Designing a nanobody against a bacterial integron gene cassette protein

The starting design is a nanobody of 119 residues, modelled with all three CDR loops against a bacterial integron gene cassette protein.

Starting nanobody: EVQLVESGGGLVQPGGSLTLSCAASGFTFSDYVMAWYRQAPGKKRELVAGIDFGGLTNYMDSVKGRFTISRDNAKNSVYLQMNSLRAEDTAVYYCATDEVDSGGPTDVWGQGTLVTVSS

Target: MPTYLYTKYFEEQVLKKRPYLKKEWCVEVVENPIKSEPQEHNRYRFWGRIPELDNRILRVVTLDDKVTIHNAFLDRRFKL

A model of the two together, with the target as the first chain:
Amino acid sequence: MPTYLYTKYFEEQVLKKRPYLKKEWCVEVVENPIKSEPQEHNRYRFWGRIPELDNRILRVVTLDDKVTIHNAFLDRRFKL
Amino acid sequence: EVQLVESGGGLVQPGGSLTLSCAASGFTFSDYVMAWYRQAPGKKRELVAGIDFGGLTNYMDSVKGRFTISRDNAKNSVYLQMNSLRAEDTAVYYCATDEVDSGGPTDVWGQGTLVTVSS
Repeated sequence: MPTYLYTKYFEEQVLKKRPYLKKEWCVEVVENPIKSEPQEHNRYRFWGRIPELDNRILRVVTLDDKVTIHNAFLDRRFKL
Repeated sequence: EVQLVESGGGLVQPGGSLTLSCAASGFTFSDYVMAWYRQAPGKKRELVAGIDFGGLTNYMDSVKGRFTISRDNAKNSVYLQMNSLRAEDTAVYYCATDEVDSGGPTDVWGQGTLVTVSS
């Protein structure tokens, strides 16, 4: 199991503006995504359901290493 | 379309109080995280307080104990109660929420409401 890291932006901005987030949920989504793909700026994005939030879809964004979490938010527009 | 309209700003003396209001439309308000930001002249916009759909709140350290964020889902409104105001609280205050598109979250802002704390 890799060691997960968090960018300064994630810890100082993302977690503060989105009180519902838990780091544990972000890790779970990266490890067991229902969908994942690369995105711009050498990043990767992952989608997963969060049971504690009524199975809403969380999008988690990592750096290119897939273990440094940069952003996370509920994705109301996600469709498979 | 998403719209946020702030109101309640004005001129107050140090130690005074104001309540800011933000009326939201164009989306299912109860599903969104809401926040207040502020921008003083010559400074960067900074997060003041946030509130999620379950009522959890966060505050910047300098306003804890003085400011209270709240929401009323029936009125599609978010509020900022500001007490014990100080000169350094002078700023334009913005209501905000995240809107998500295929590229990720995009902050949506209101026009802002000016709060001036001066004797």

Residues are numbered sequentially along each chain, not by an antibody scheme. All structures and changes in binding come from a computer model that assesses predicted interfaces, not from measurement.

In CDR2, Asp52, Phe53, Leu56 and Asn58 gather around the target loop bearing Pro19 and Tyr20. Framework Leu47 rests on the target's helical Lys16 and Lys17, while CDR1 reaches target Tyr20 and Arg76. CDR3 covers target Phe73 and forms salt bridges with Arg18 and Arg77. Each mutant is made from and compared with the reference, the best design so far.

What does V100K in CDR3 do?

Prediction: It should be harmless but no better, so the reference stays. Val100 lies against target Phe73 and makes a backbone hydrogen bond to Arg77, whereas lysine finds no lasting partner. The pose shifts, taking binder Pro105 off Phe73 and settling binder Asp98 against target Arg18, which may compensate.

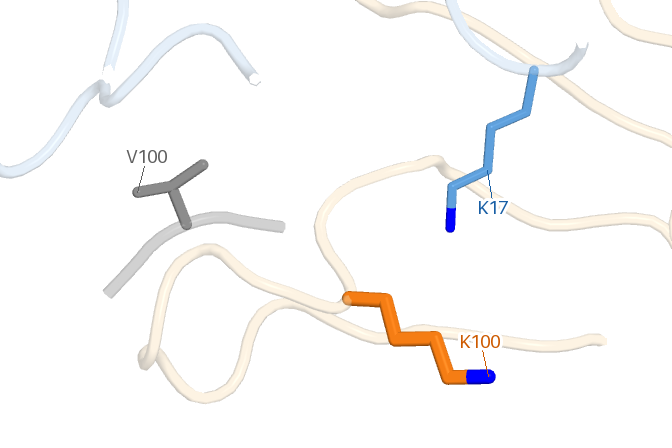
V100K near target Lys17, with the old binder laid onto the new pose, the old side chain gray, the new one orange and the target blue. Dashes in these pictures mark polar contacts in a single prediction; the discussion ignores those that don't recur across predictions.

How do D52M and F53M fare together in CDR2?

Prediction: The pair is expected to be harmful. In the reference, Asp52 hydrogen-bonds to the backbone of target Tyr20, and Phe53 nestles against target Tyr20, Arg56 and Leu74. The mutant cannot be placed reliably, perhaps because flexible methionines replace a carboxylate and a flat ring.

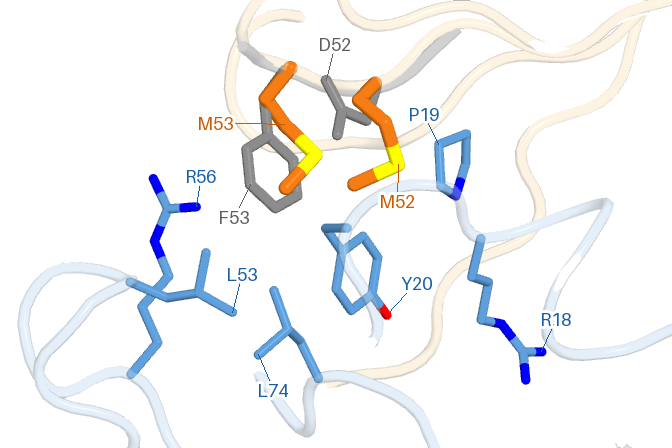
D52M and F53M overlaid on the reference pose, near target Pro19, Tyr20, Arg56 and Leu74.

What follows from L56G, N58D and S102Y?

Prediction: This combination is computed to be harmful. Leu56 and Asn58 normally touch target Pro19, Asn58 hydrogen-bonds to the backbone of target Lys16, and Ser102 makes backbone hydrogen bonds to target Arg45 and Arg59. With the mutant's pose uncertain, no single substitution can be blamed.

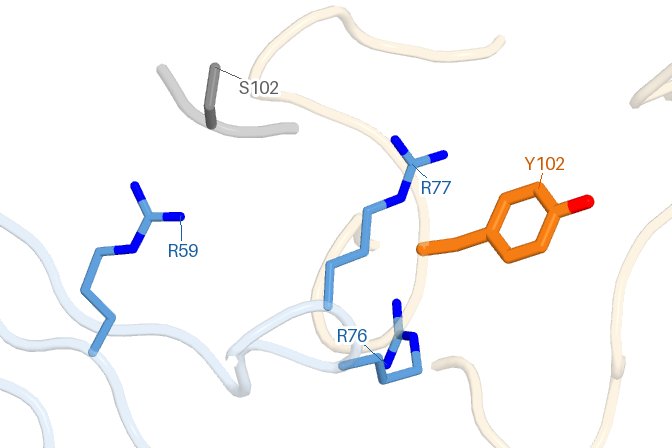
S102Y overlaid on the reference pose, near target Arg59, Arg76 and Arg77.

What about L56N with N58G?

Prediction: These are predicted to be very helpful, and the mutant becomes the reference. Both positions now only graze target Pro19, and the hydrogen bond to target Lys16 disappears. However, binder Asp61 and Asp98 gain salt bridges to target Lys16 and Lys17, respectively. Less bulk in CDR2 may let these opposite charges meet.

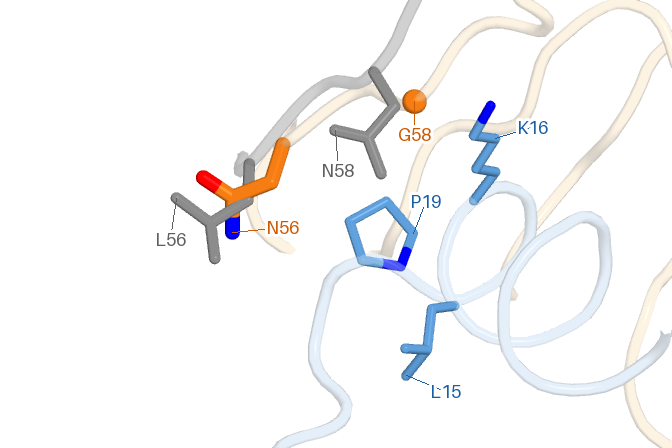
L56N and N58G beside target Leu15, Lys16 and Pro19.

How does the design respond to G58D and G103N?

Prediction: The modelled effect is harmful. Asp58 presses on target Lys16, which glycine only brushed, while position 103 stays peripheral. Binder Lys64 comes near Lys16, suggesting charge repulsion, and the salt bridge from Asp98 to target Lys17 is lost.

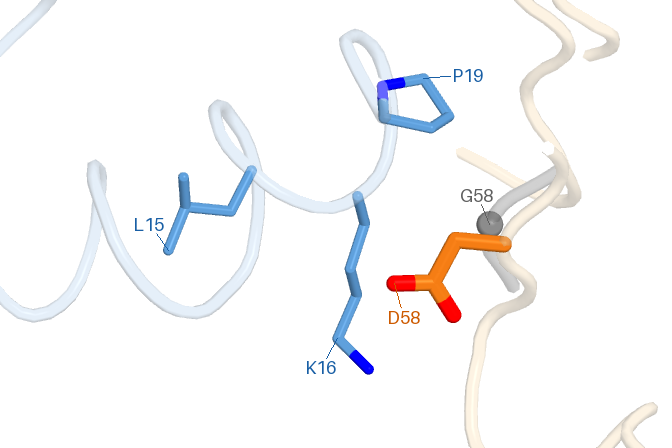
G58D beside target Leu15, Lys16 and Pro19.

What does F53Y do alone?

Prediction: It is predicted to be very harmful. Phe53 contacts target Tyr20 and Leu74 in the reference, but tyrosine keeps only Leu74. The added hydroxyl may fit poorly in this largely nonpolar patch, displacing the ring from Tyr20.

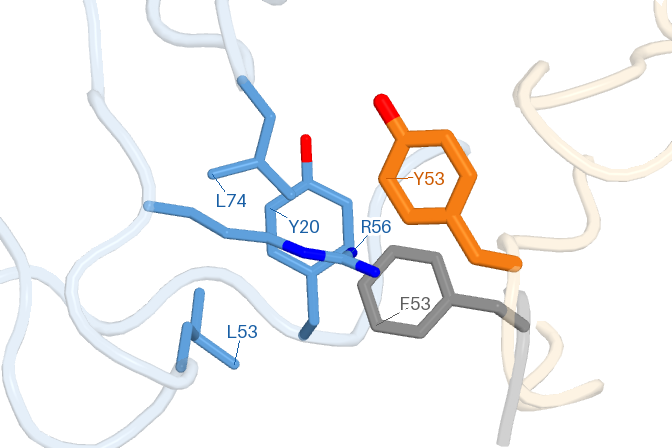
F53Y among target Tyr20, Leu53, Arg56 and Leu74.

What happens with D31Q, V33T and P105A?

Prediction: The trio is expected to be helpful and is carried forward. Gln31 keeps the backbone hydrogen bond to target Arg76. Thr33 only skims target Tyr20, where valine sat closely, and Ala105 gives up proline's contact with target Phe73. The Asp98 bridge to target Lys17 also goes, so the contacts do not explain the gain.

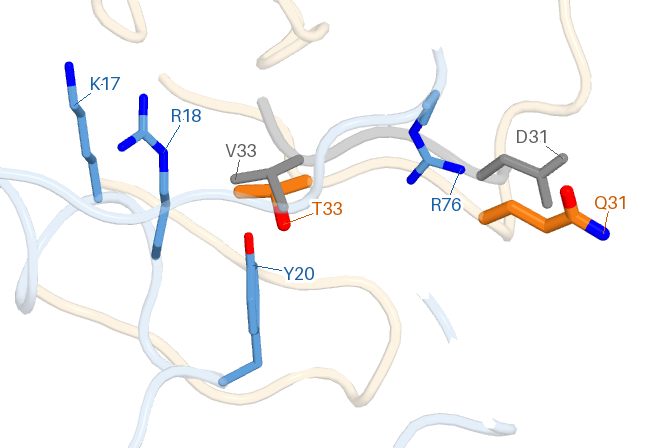
D31Q and V33T with target Lys17, Arg18, Tyr20 and Arg76.

How do G58I and G104L compare with the reference?

Prediction: They come out as very harmful in the model. Gly58 lies lightly against target Lys16 and Pro19, and Gly104 against target Arg18, Asn71 and Phe73. No dependable pose emerges. Branched side chains may crowd either site or restrict the backbone.

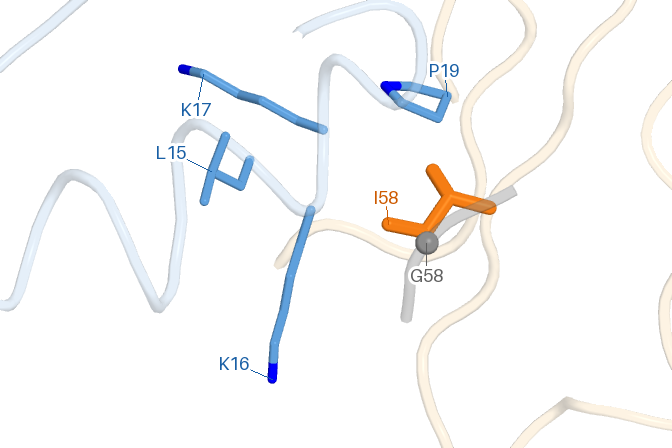
G58I beside target Lys16, Lys17 and Pro19.

What is the effect of A35Q in CDR1?

Prediction: It is predicted to be helpful and joins the reference. Alanine has no consistent target contact, but the longer glutamine lies along target Lys17 and hydrogen-bonds to its backbone, a likely source of the gain. Binder Asp101 also picks up a backbone hydrogen bond to target Arg77.

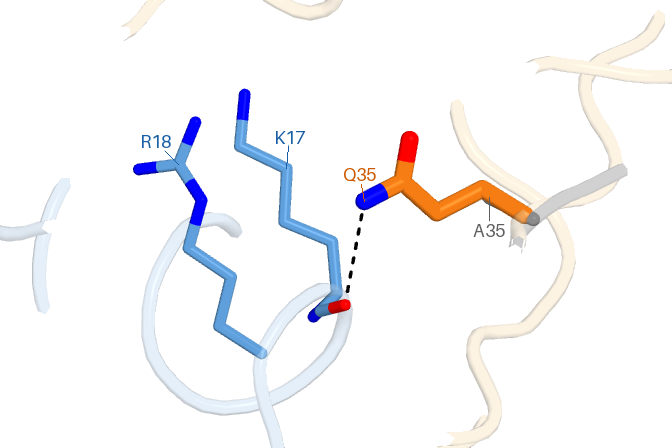
A35Q beside target Lys17 and Arg18.

What comes of T57V, G58W and D101Q?

Prediction: The computed result is very harmful. Thr57 and Gly58 sit at the edge of target Pro19, and Asp101 supplies the backbone bond to target Arg77. The mutant has no convincing placement. Tryptophan may be too large for position 58, though its effect is not isolated.

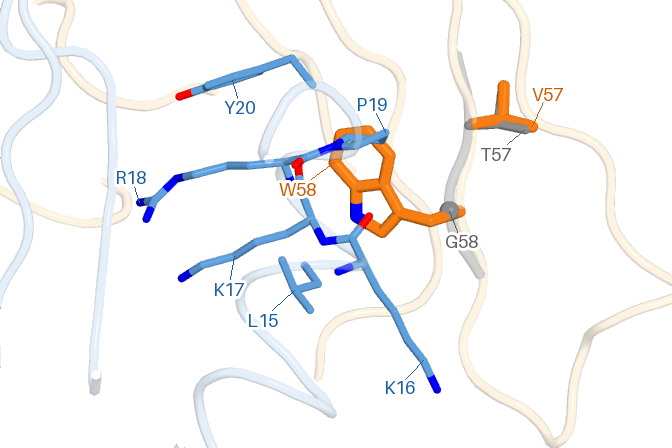
T57V and G58W overlaid on the reference pose, near target Lys16, Pro19 and Tyr20.

How does G50Y with D52G turn out?

Prediction: This pair is expected to be very harmful. Gly50 lies close to target Lys16, Lys17 and Pro19, where tyrosine may lack room. Glycine at 52 also removes the side chain that bonds to the backbone of target Tyr20. Either could explain why the pose becomes uncertain.

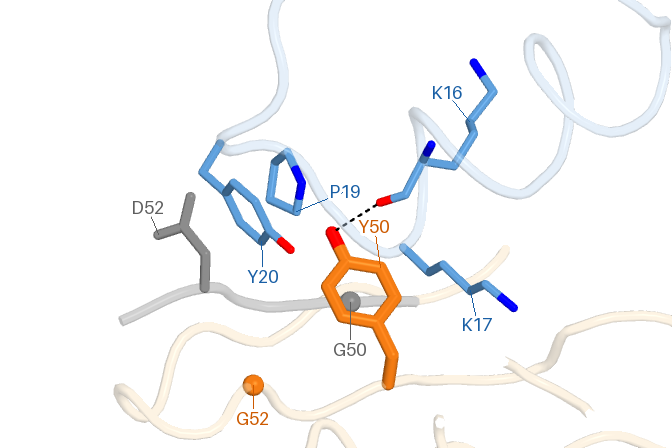
G50Y and D52G with target Lys16, Lys17, Pro19 and Tyr20.

What does D52F do by itself?

Prediction: It is modelled as very harmful. Phenylalanine touches target Tyr20 and Leu53 but loses aspartate's hydrogen bond and its contact with target Pro19. Neighbouring binder Phe53 comes away from target Tyr20, Leu53 and Leu74, suggesting that the two rings compete for one patch.

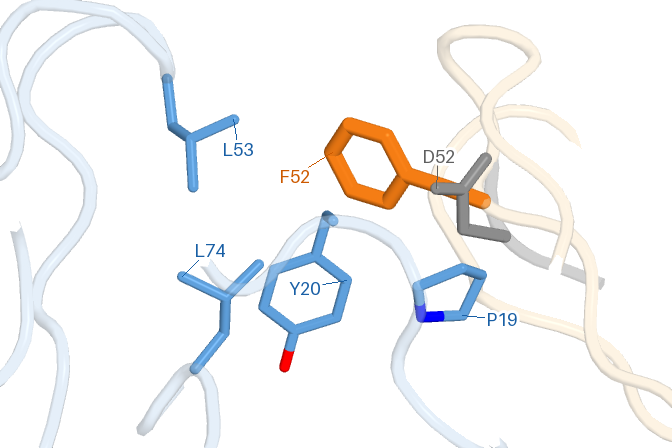
D52F among target Pro19, Tyr20, Leu53 and Leu74.

What if F53I is combined with G58N?

Prediction: The expected effect is very harmful. Isoleucine replaces a ring seated against target Tyr20, Leu53, Arg56 and Leu74, while asparagine restores the starting side chain near target Lys16 and Pro19. Both may contribute, but the new contacts cannot be assigned reliably.

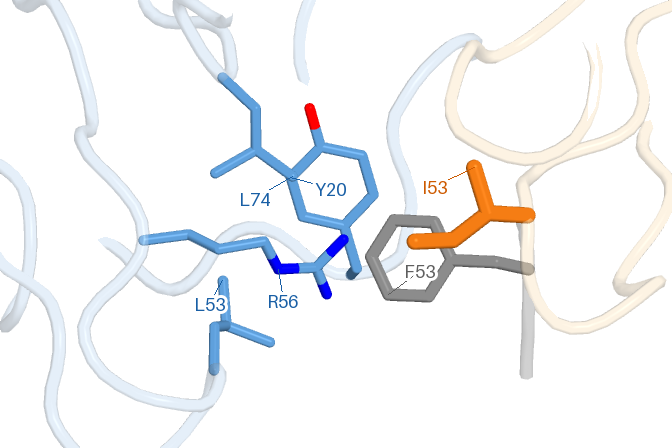
F53I among target Tyr20, Leu53, Arg56 and Leu74.

How do Q31D, F53P and G58L fare?

Prediction: Together they are predicted to be very harmful, leaving no trustworthy pose. Aspartate at 31 makes the same backbone bond to target Arg76 in earlier designs. Suspicion therefore falls more on losing the Phe53 ring and adding leucine beside target Lys16 and Pro19.

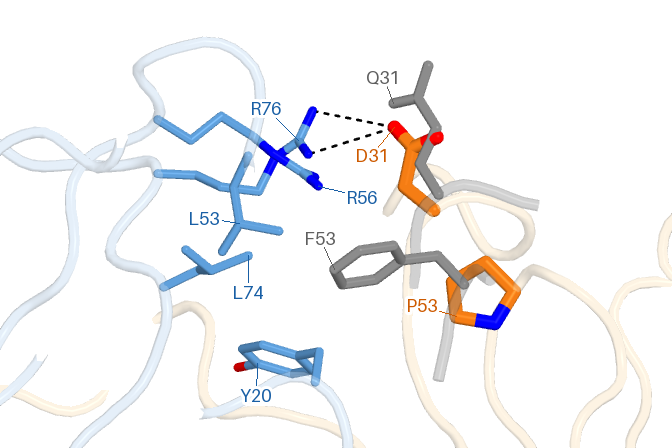
Q31D and F53P with target Tyr20, Leu53, Leu74 and Arg76.

What results from F53I with G103E?

Prediction: These are computed to be very harmful. Ile53 merely grazes target Arg56, giving up phenylalanine's broad contact, probably because it is shorter and branched. Glu103, like the glycine before it, stays marginal and forms no salt bridge with nearby target Arg45 or Arg59. Binder Asp101 loses its bond to target Arg77.

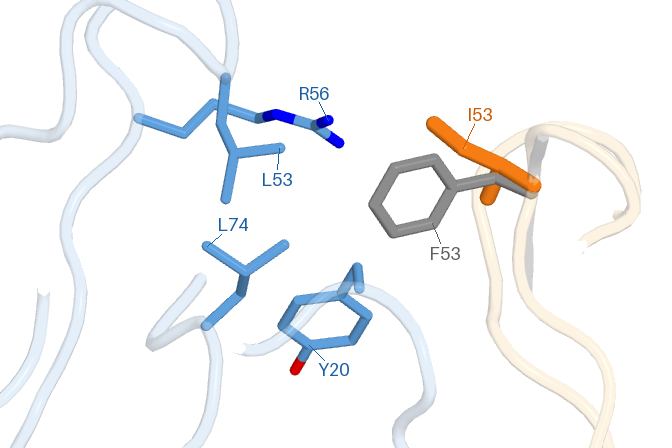
F53I beside target Tyr20, Leu53, Arg56 and Leu74.

What does Y32F in CDR1 change?

Prediction: It is expected to be harmless, with no gain, and is not kept. Either ring rests against target Arg76, which suggests that the hydroxyl contributes little here.

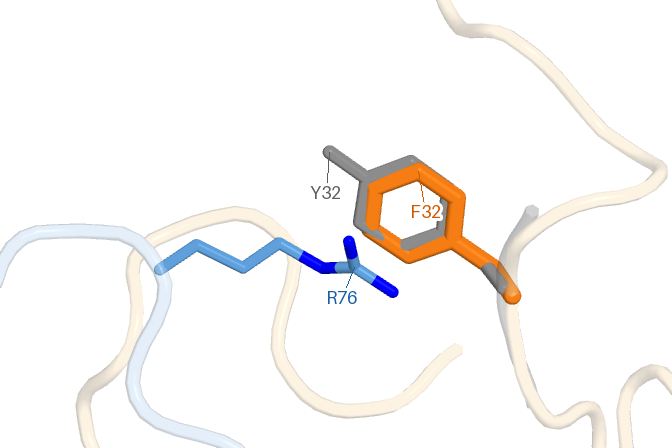
Y32F beside target Arg76.

How does F53I fare alongside G58L?

Prediction: The model finds the pair very harmful. It removes the aromatic ring next to target Tyr20 and Leu74 and adds bulk beside target Lys16 and Pro19. The pose is unresolved, but poorer fit at both sites would agree with earlier mutants.

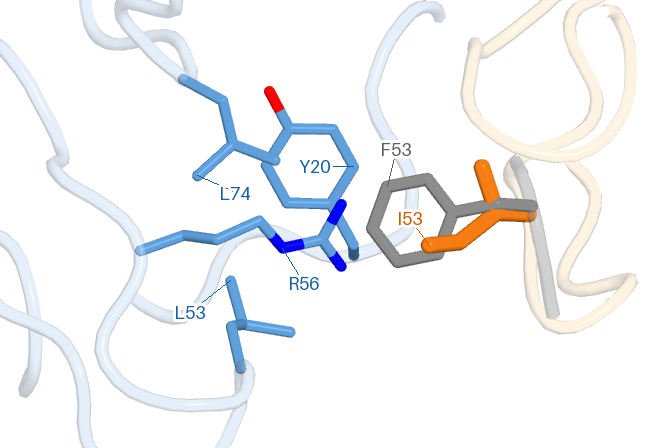
F53I overlaid on the reference pose, among target Tyr20, Leu53, Arg56 and Leu74.

What happens with T57G in CDR2?

Prediction: It is predicted to be harmless without improving on the reference, which keeps Thr57. Both residues only brush target Pro19. Binder Leu47 loses contact with target Lys16 at little apparent cost.

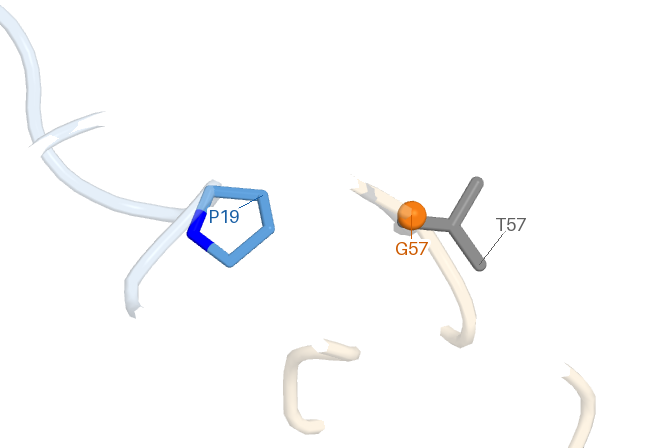
T57G beside target Pro19.

The best design overall is the A35Q mutant, which also carries D31Q, V33T, L56N, N58G and P105A. Its predicted binding is far better than that of the starting nanobody.

Final nanobody: EVQLVESGGGLVQPGGSLTLSCAASGFTFSQYTMQWYRQAPGKKRELVAGIDFGGNTGYMDSVKGRFTISRDNAKNSVYLQMNSLRAEDTAVYYCATDEVDSGGATDVWGQGTLVTVSS

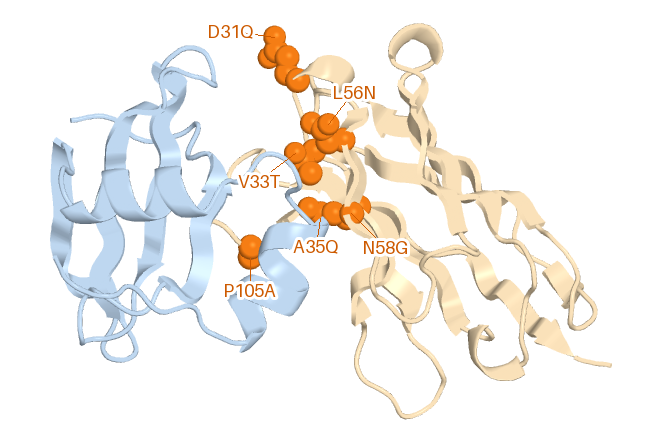
The final complex, with the target pale blue, the binder pale orange and side chains that differ from the start as orange spheres.

The predictions favor a binder anchored by Asp52 and Phe53. The short carboxylate bonds to the backbone of target Tyr20, while the plain aromatic ring covers target Tyr20, Leu53, Arg56 and Leu74. Gln35 adds a polar side chain long enough to reach the backbone of target Lys17.

Around this core, the basic target surface appears to suit acidic partners: binder Asp61 pairs with target Lys16, and Asp98 with target Arg18. Binder Glu99 hydrogen-bonds to target Tyr20 and the Leu74 backbone, Leu47 and Met60 offer nonpolar surface to the target helix, and either tyrosine or phenylalanine at binder position 32 serves against target Arg76.

The predictions also favor keeping glycine at binder position 58 and, more tentatively, at 50 and 104, although these positions change only alongside others. They argue against adding bulk there, removing the Asp52 carboxylate, or replacing Phe53, even with tyrosine.